Side-chain preferences of a minibinder against an SCP2 domain-containing protein

The surface that the binder covers is largely helical, with exposed methionine, leucine and isoleucine side chains lying among several arginines and lysines and a few other polar residues. It belongs to an SCP2 domain-containing protein from Alphaproteobacteria, and a 94-residue minibinder meets it with its second, third and fourth helices.

Target sequence: MIEALKQRVNADEALVRRGRYLTTTFLLEVGQTAWLIAIYEGWVVSVTSGPFVMPSSSFALRAPEDEWAKFWTSRPPPGSNDLMALIKRRVLRAEGNLQIFMANLRYFKEALAKLRPTGVAA

Starting binder sequence: SPFRLELTLTEDQKRKLEPAIGRLEELIGQGTEEGLRRAIEEMVEFMADHFDEEQQDRPFDALRAITGEMSRTMSPLQIFALFVQRLREAVAEN

Predicted complex (target, then binder):
């Protein structure tokens, strides 16, 4: 599931262009499972599953599996449809160098939303 | 004025944002990586708590623009300080 991020982000040329100044690696934690996602100039270049010993990332986004499951439905309910709404509800923790996250918030919102079912991306 | 930030704020948002900016300025004024890290965390939490999704786009787009134009000549602390200055100017214009 998370591995599809590379293909789906990179197929959206407008999204890649939005991230053209973004080169970073961030940690995505889905309950007990962690992923390192490397981005080079807006391109997702690797998606690696854990477990990790002392992973190196600029920042982390961490939430329980059930909260990510709601976020990744095709029509997420209000309060579960937006990363900042998850932060407001304190179910998503953003930790680390959050300046990168803030400066590229729309990129991260759109990139993570690529994992929602579209009916087209099968 | 480069990187001008335009906000449409309710009176309640303006009242809450003014002291939050003062807090950000205090943390940035420490001149340390820890102060910067804390200021950014507080700004993210403020945005999540008090701005709707559309209002959030304005400050994030401004920070993106400053970062994209100034990363070769300014430190992360200097970039965030400029962003906070533009935020204060935006509040004053409301």
């Amino acid at each position: 599931m998370i591995e599809a991020l590379k293909q789906r982000v990179n197929a959206d040329e407008a999204l890649v262009r939005r991230g053209r100044y973004l080169t970073t690696t961030f940690l995505l934690e889905v309950g007990q499972t962690a992923w390192l996602i490397a981005i080079y100039e807006g391109w997702v270049v690797s998606v690696t599953s854990g477990p990790f010993v002392m992973p190196s990332s600029s920042f982390a986004l961490r939430a329980p599996e059930d909260e990510w499951a709601k976020f990744w439905t095709s029509r997420p309910p209000p309060g579960s449809n937006d990363l900042m709404a998850l932060i407001k509800r304190r179910v998503l923790r953003a930790e680390g160098n959050l300046q990168i996250f803030m400066a590229n918030l729309r990129y991260f919102k759109e990139a993570l939303a690529k994992l929602r079912p579209t009916g087209v991306a099968a | 004025s480069p990187f001008r930030l335009e906000l449409t704020l309710t009176e309640d948002q303006k009242r809450k944002l003014e002291p939050a900016i003062g807090r950000l300025e205090e943390l940035i004024g420490q001149g340390t990586e820890e102060g910067l890290r804390r200021a950014i965390e507080e700004m993210v939490e403020f945005m999540a708590d008090h701005f709707d999704e559309e209002q959030q786009d304005r400050p994030f787009d401004a920070l993106r623009a400053i970062t994209g134009e100034m990363s070769r000549t300014m430190s992360p602390l200097q970039i965030f300080a400029l962003f906070v200055q533009r935020l204060r100017e935006a509040v004053a214009e409301n």

Every structure and binding outcome described here is a prediction, with no experimental measurement behind it. Each mutant carries one or two swaps in the binder and is compared with the working design, the best sequence up to that point.

1. If Ala48 is changed to Leu and Asp49 to Met, predicted binding goes down sharply. In helix 2, Ala48 rests against target Ile87 and Lys88, while Asp49 forms a salt bridge with target Arg90. The mutant cannot be placed reliably on the target. Crowding at position 48 and loss of the charge pair are both plausible causes.

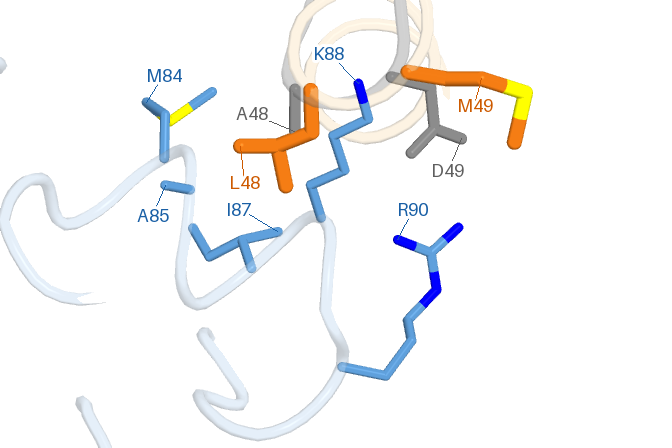
Ala48 to Leu and Asp49 to Met, laid onto the earlier pose, with old side chains gray, new ones orange and target residues, including Ile87, Lys88 and Arg90, blue. Here and below, any dashes link polar atoms that lie close in one sampled model; the text goes by what most predictions agree on, which may be fewer bonds.

2. The mutant with Asp49 to Gln and Phe80 to Trp, set against the working design, is predicted to bind far worse. Gln49 trades the salt bridge to target Arg90 for a hydrogen bond to the backbone of target Lys88. In helix 4, Trp80 keeps the contact with target Met102 and hydrogen bonds to target Gln99, but the backbone of binder Pro76 loses its bond to that glutamine. The new polar contacts apparently do not repay the disturbance.

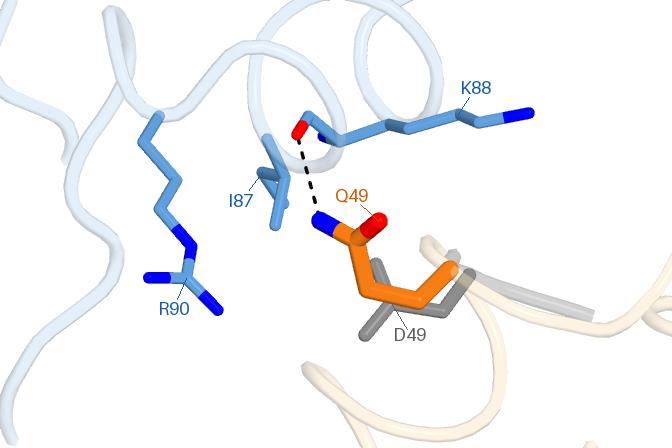
Asp49 to Gln, beside target Ile87, Lys88 and Arg90.

3. According to the prediction, Pro76 to Gln makes the binder worse at holding the target. This helix 4 position keeps its backbone hydrogen bond to target Gln99, now also leans on that residue, and adds a bond to target Asn97. The contacts do not explain the decline, though the rigidity of proline may matter.

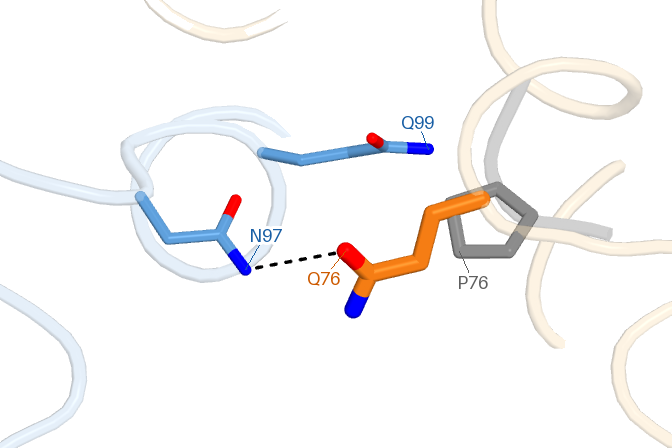
Pro76 to Gln, with target Asn97 and Gln99.

4. The sequence containing Leu63 to Glu is expected to bind more loosely. Leu63, in helix 3, lies against target Met102 and Ala103, whereas the glutamate pairs with target Arg20. Binder Phe60 also leaves target Met84 and Leu105, suggesting that a salt bridge is poor compensation for disrupted hydrophobic packing here.

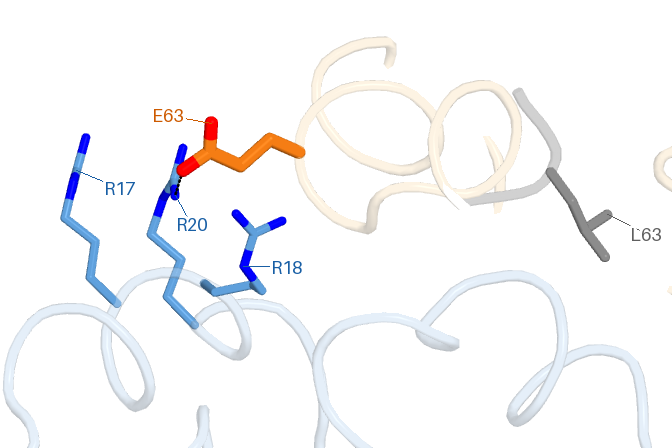
Leu63 to Glu, with the old binder laid onto the new pose near target Arg17, Arg18 and Arg20.

5. As a result of Glu45 to Gln and Asp57 to Leu, predicted affinity increases. Glu45 in helix 2 has no lasting partner, but Gln45 hydrogen bonds to the backbone of target Ile87 and touches target Arg90; an amide can donate such a bond where a carboxylate cannot. In helix 3, Leu57 replaces a salt bridge to target Arg106 with nonpolar contact. Neither swap can be credited alone, and both enter the working design.

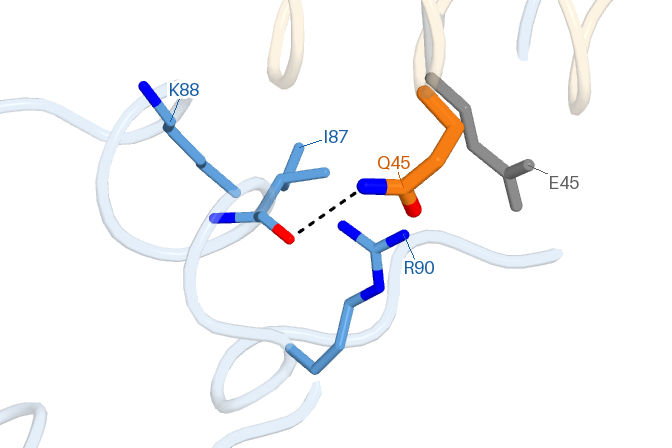
Glu45 to Gln, beside target Ile87, Lys88 and Arg90.

6. The thing to know about Phe60 to Met is that it leaves the modelled interaction essentially unchanged. From helix 3, methionine reaches target Met84, Met102 and Leu105 just as the ring does, so aromatic character seems unnecessary. The working design keeps Phe60.

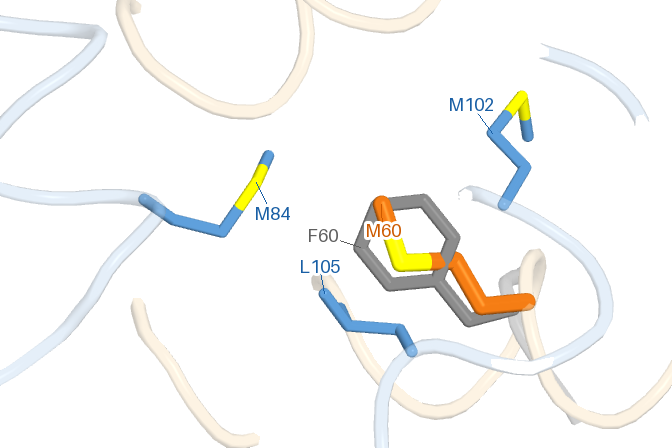
Phe60 to Met, among target Met84, Met102 and Leu105.

7. If Phe80 is changed to Tyr, computed binding falls steeply. The phenylalanine only grazes target Gln99 and Met102, while the tyrosine settles against the glutamine. Elsewhere, binder Leu63 loses target Ala103, and binder Arg64 loses its hydrogen bond to the backbone of target Arg18. Accommodating the added hydroxyl may therefore unsettle helix 3.

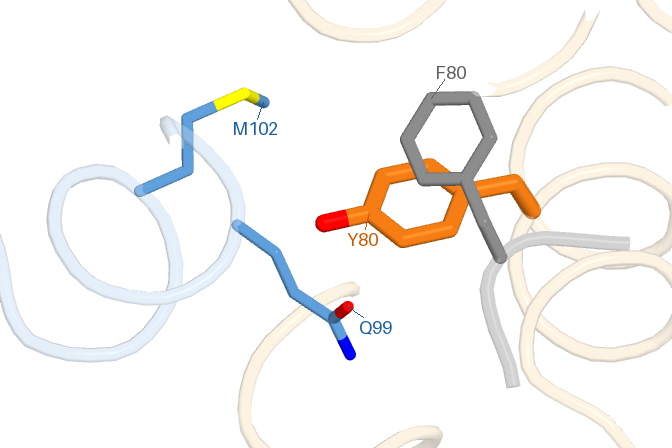
Phe80 to Tyr, with target Gln99 and Met102.

8. The mutant with Leu36 to Phe and Gln56 to Met is compared with the working design, and its predicted binding is much worse. Position 36 in helix 2 still only brushes target Gln99, and position 56 in helix 3 still rests on target Met84. These contacts neither explain the loss nor show which swap causes it.

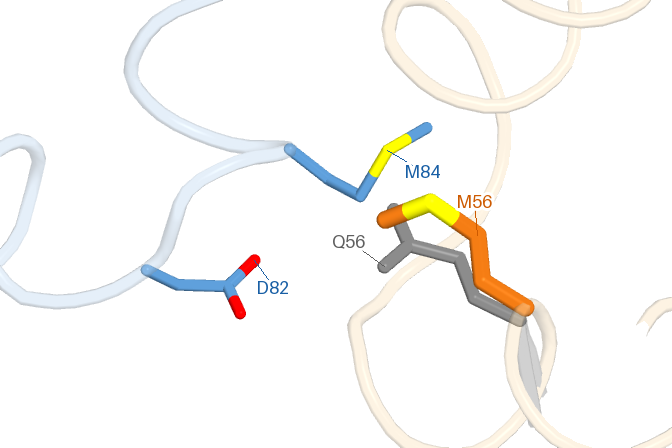
Gln56 to Met, near target Asp82 and Met84.

9. According to the prediction, Glu53 to Arg with Arg64 to His makes the binder no better or worse at holding the target. Both lie in helix 3. Arg53 turns a like-charge approach to target Asp82 into a salt bridge, but comes near the positive target Lys109. His64 gives up hydrogen bonds to target Arg18 and Asn104 for one to the backbone of target Ala103, and escapes the like charge of target Arg20. Gains and losses may cancel, and neither swap is kept.

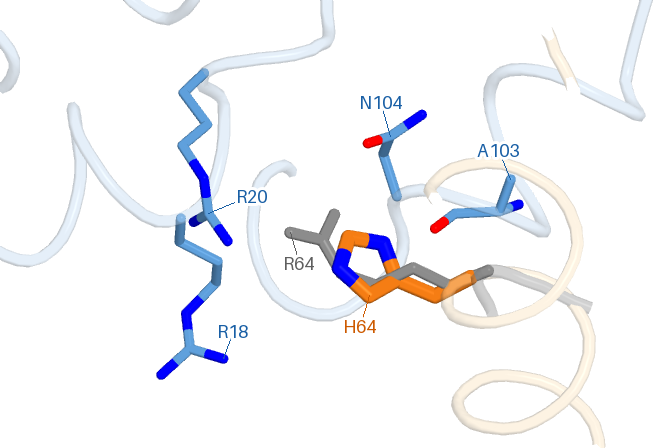
Arg64 to His, with target Arg18, Arg20, Ala103 and Asn104.

10. The sequence containing Ile40 to Val and Gln45 to Glu is modelled to bind about as tightly as the working design. In helix 2, the shorter Val40 holds target Leu98 and Gln99 but no longer reaches target Met102. Glu45 lets go of target Ile87 and Arg90, which suggests that the glutamine's contacts are dispensable here. The pair is not carried forward.

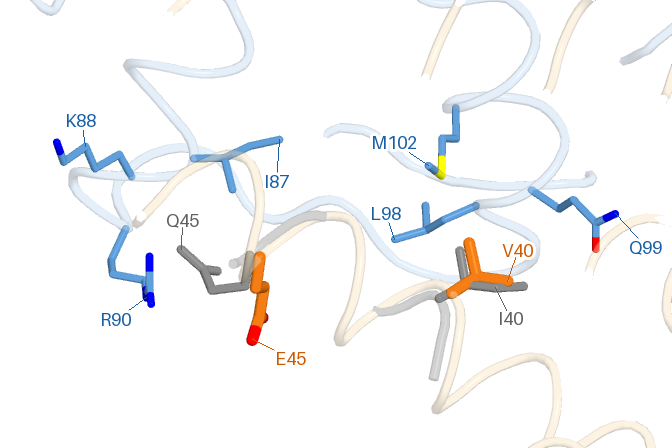
Ile40 to Val and Gln45 to Glu, with target Ile87, Arg90, Leu98, Gln99 and Met102.

11. As a result of Ala48 to Tyr, expected affinity decreases greatly. Alanine fits against target Ile87 and Lys88, and with tyrosine no dependable binding arrangement emerges. Together with the earlier mutant containing Leu48, this suggests that helix 2 passes too close to the target here to admit a large side chain.

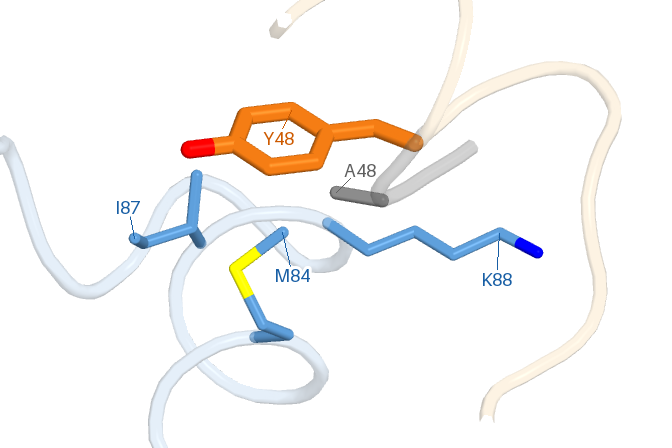
Ala48 to Tyr, beside target Met84, Ile87 and Lys88.

12. The main point about Phe60 to Ala is that it strengthens the predicted interaction. Alanine keeps only the contact with target Leu105, giving up target Met84 and Met102, while binder Met47 and Ala48 now meet target Met84. Since methionine at position 60 merely matches phenylalanine, the benefit may come from removing bulk and letting helix 2 settle against the target. Ala60 joins the working design.

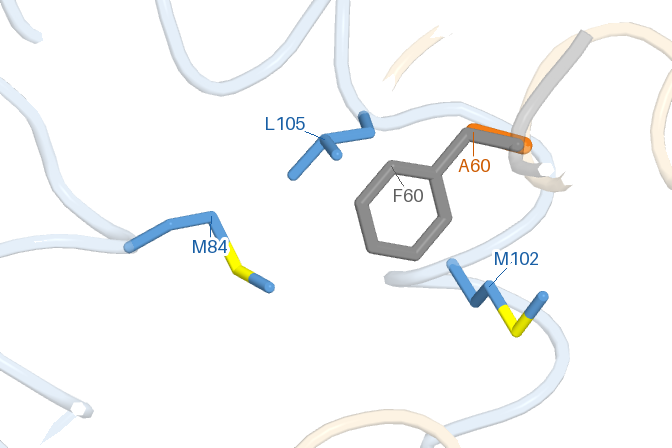
Phe60 to Ala, among target Met84, Met102 and Leu105.

13. If Arg64 is changed to Val, predicted binding goes down. Valine still touches target Ala103 and avoids the like charge of target Arg20, but its side chain cannot hydrogen bond to the backbone of target Arg18. Histidine, tolerated earlier alongside another swap, also bonds to the target backbone, so that ability may matter more than charge.

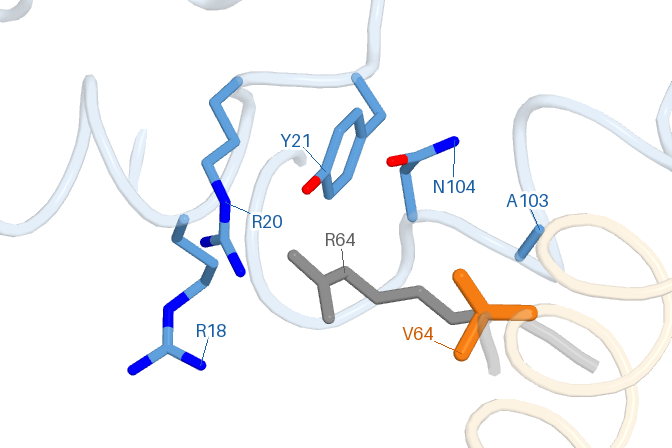
Arg64 to Val, with target Arg18, Arg20, Tyr21, Ala103 and Asn104.

14. The Leu57 to Asp mutant, weighed against the working design, has roughly equivalent computed binding. The restored aspartate stays against target Arg106 and forms a salt bridge with target Lys109, while binder Met47 slips off target Met84. Leucine is retained, although it does not appear essential in this background.

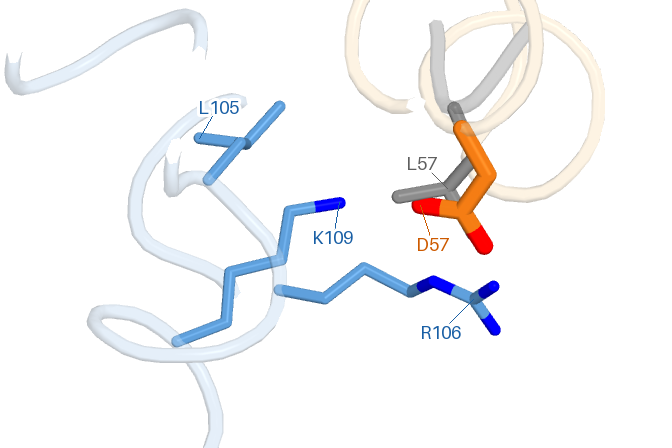
Leu57 to Asp, near target Leu105, Arg106 and Lys109.

15. According to the prediction, Asp61 to Tyr leaves the binder about as good at holding the target. Asp61 in helix 3 forms a salt bridge with target Arg106, and tyrosine instead lies along that arginine and hydrogen bonds to it. One polar partnership seems to substitute for the other, and Asp61 stays.

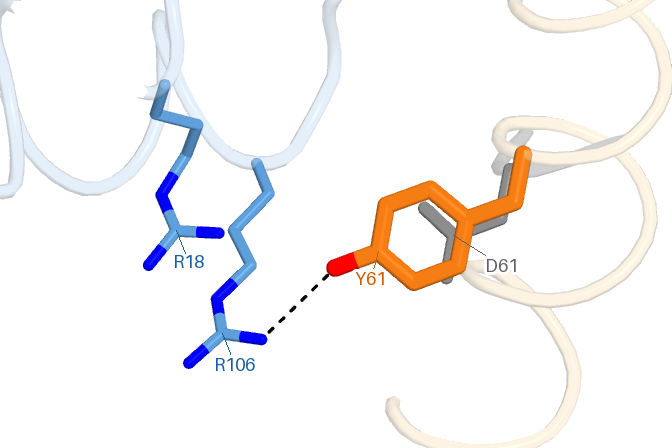
Asp61 to Tyr, with target Arg18 and Arg106.

16. The sequence containing Met47 to Glu and Glu53 to Gln is predicted to bind far more loosely. Met47 in helix 2 nestles against target Met84 and Met102, and Glu53 sits beside target Asp82. Neither replacement keeps a stable contact, and the binder shifts on the target. A charge placed among methionines is the likelier cause, although the swaps are not separated.

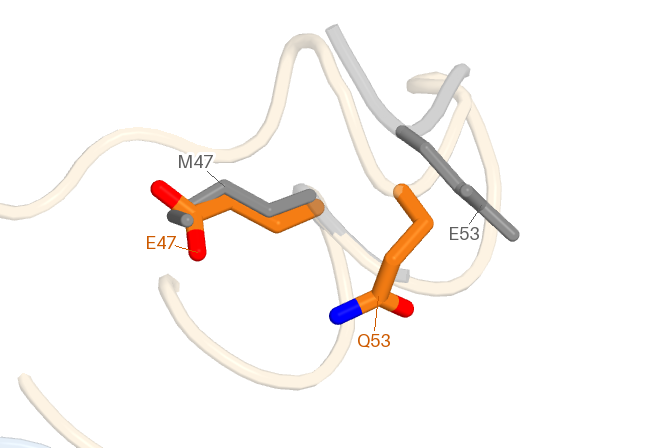
Met47 to Glu and Glu53 to Gln, with the old binder laid onto the new pose and no target residue near enough to draw.

17. As a result of Val44 to Lys and Leu63 to Phe, modelled affinity drops severely. Val44 in helix 2 contacts target Met84 and Met102, and Leu63 contacts target Met102 and Ala103. No trustworthy complex is obtained for the mutant. A buried lysine, an oversized ring or both could spoil this nonpolar patch.

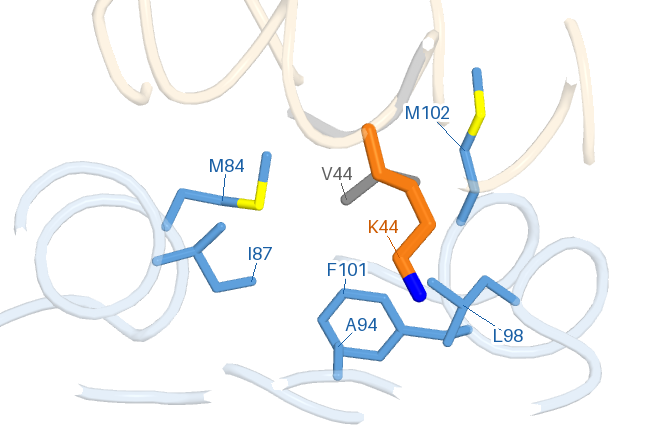
Val44 to Lys, laid onto the earlier pose among target Met84, Ile87, Leu98, Phe101 and Met102.

18. The thing to note about Leu57 to Phe is that it leaves the predicted interaction much as it is. Leucine touches target Arg106, and the ring extends to target Leu105 and Lys109 as well. The broader contact brings no evident gain, consistent with a permissive position, and the swap is not adopted.

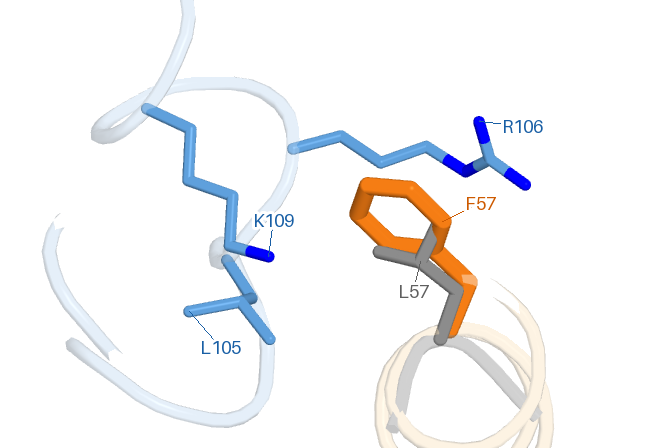
Leu57 to Phe, beside target Leu105, Arg106 and Lys109.

19. If Ile40 is changed to Val on its own, expected binding stays about level. Both side chains meet target Leu98 and Gln99, and binder Phe80 now also rests on that glutamine. The extra carbon of isoleucine appears to contribute little, and the working design is unchanged.

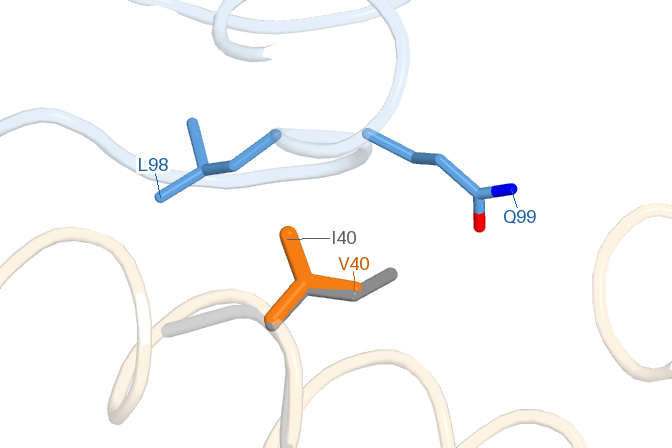
Ile40 to Val, with target Leu98 and Gln99.

The best design overall carries Glu45 to Gln, Asp57 to Leu and Phe60 to Ala. It is predicted to bind far better than the starting sequence, with a confidently modelled interface.

Final binder sequence: SPFRLELTLTEDQKRKLEPAIGRLEELIGQGTEEGLRRAIEEMVQFMADHFDEEQQLRPADALRAITGEMSRTMSPLQIFALFVQRLREAVAEN

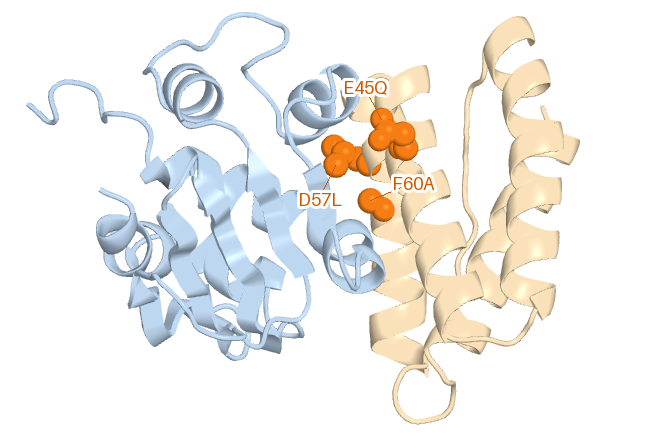
The whole final complex, with the target pale blue, the binder pale orange and the side chains that differ from the start as orange spheres.

Against this target, the predictions favor a hydrophobic center built from side chains of modest size. Binder Met43, Val44, Met47, Leu63 and Phe83 gather around target Met102, with Val44 and Met47 also covering target Met84, while isoleucine or valine at binder position 40 meets target Leu98. Alanine is preferred at binder positions 48 and 60, probably because it lets the helices approach closely.

Around that center, the favored binder keeps Pro76, Phe80 and a side chain at position 64 that can hydrogen bond to the target backbone. Asp49 opposite target Arg90 and Gln56 on target Met84 are also worth retaining, though the evidence comes only from paired swaps. There is more freedom beside target Arg106, where binder position 57 accepts Leu, Asp or Phe and position 61 accepts Asp or Tyr. The predictions argue against charges in the hydrophobic center, bulk at position 48 and larger, hydrogen-bonding rings at position 80.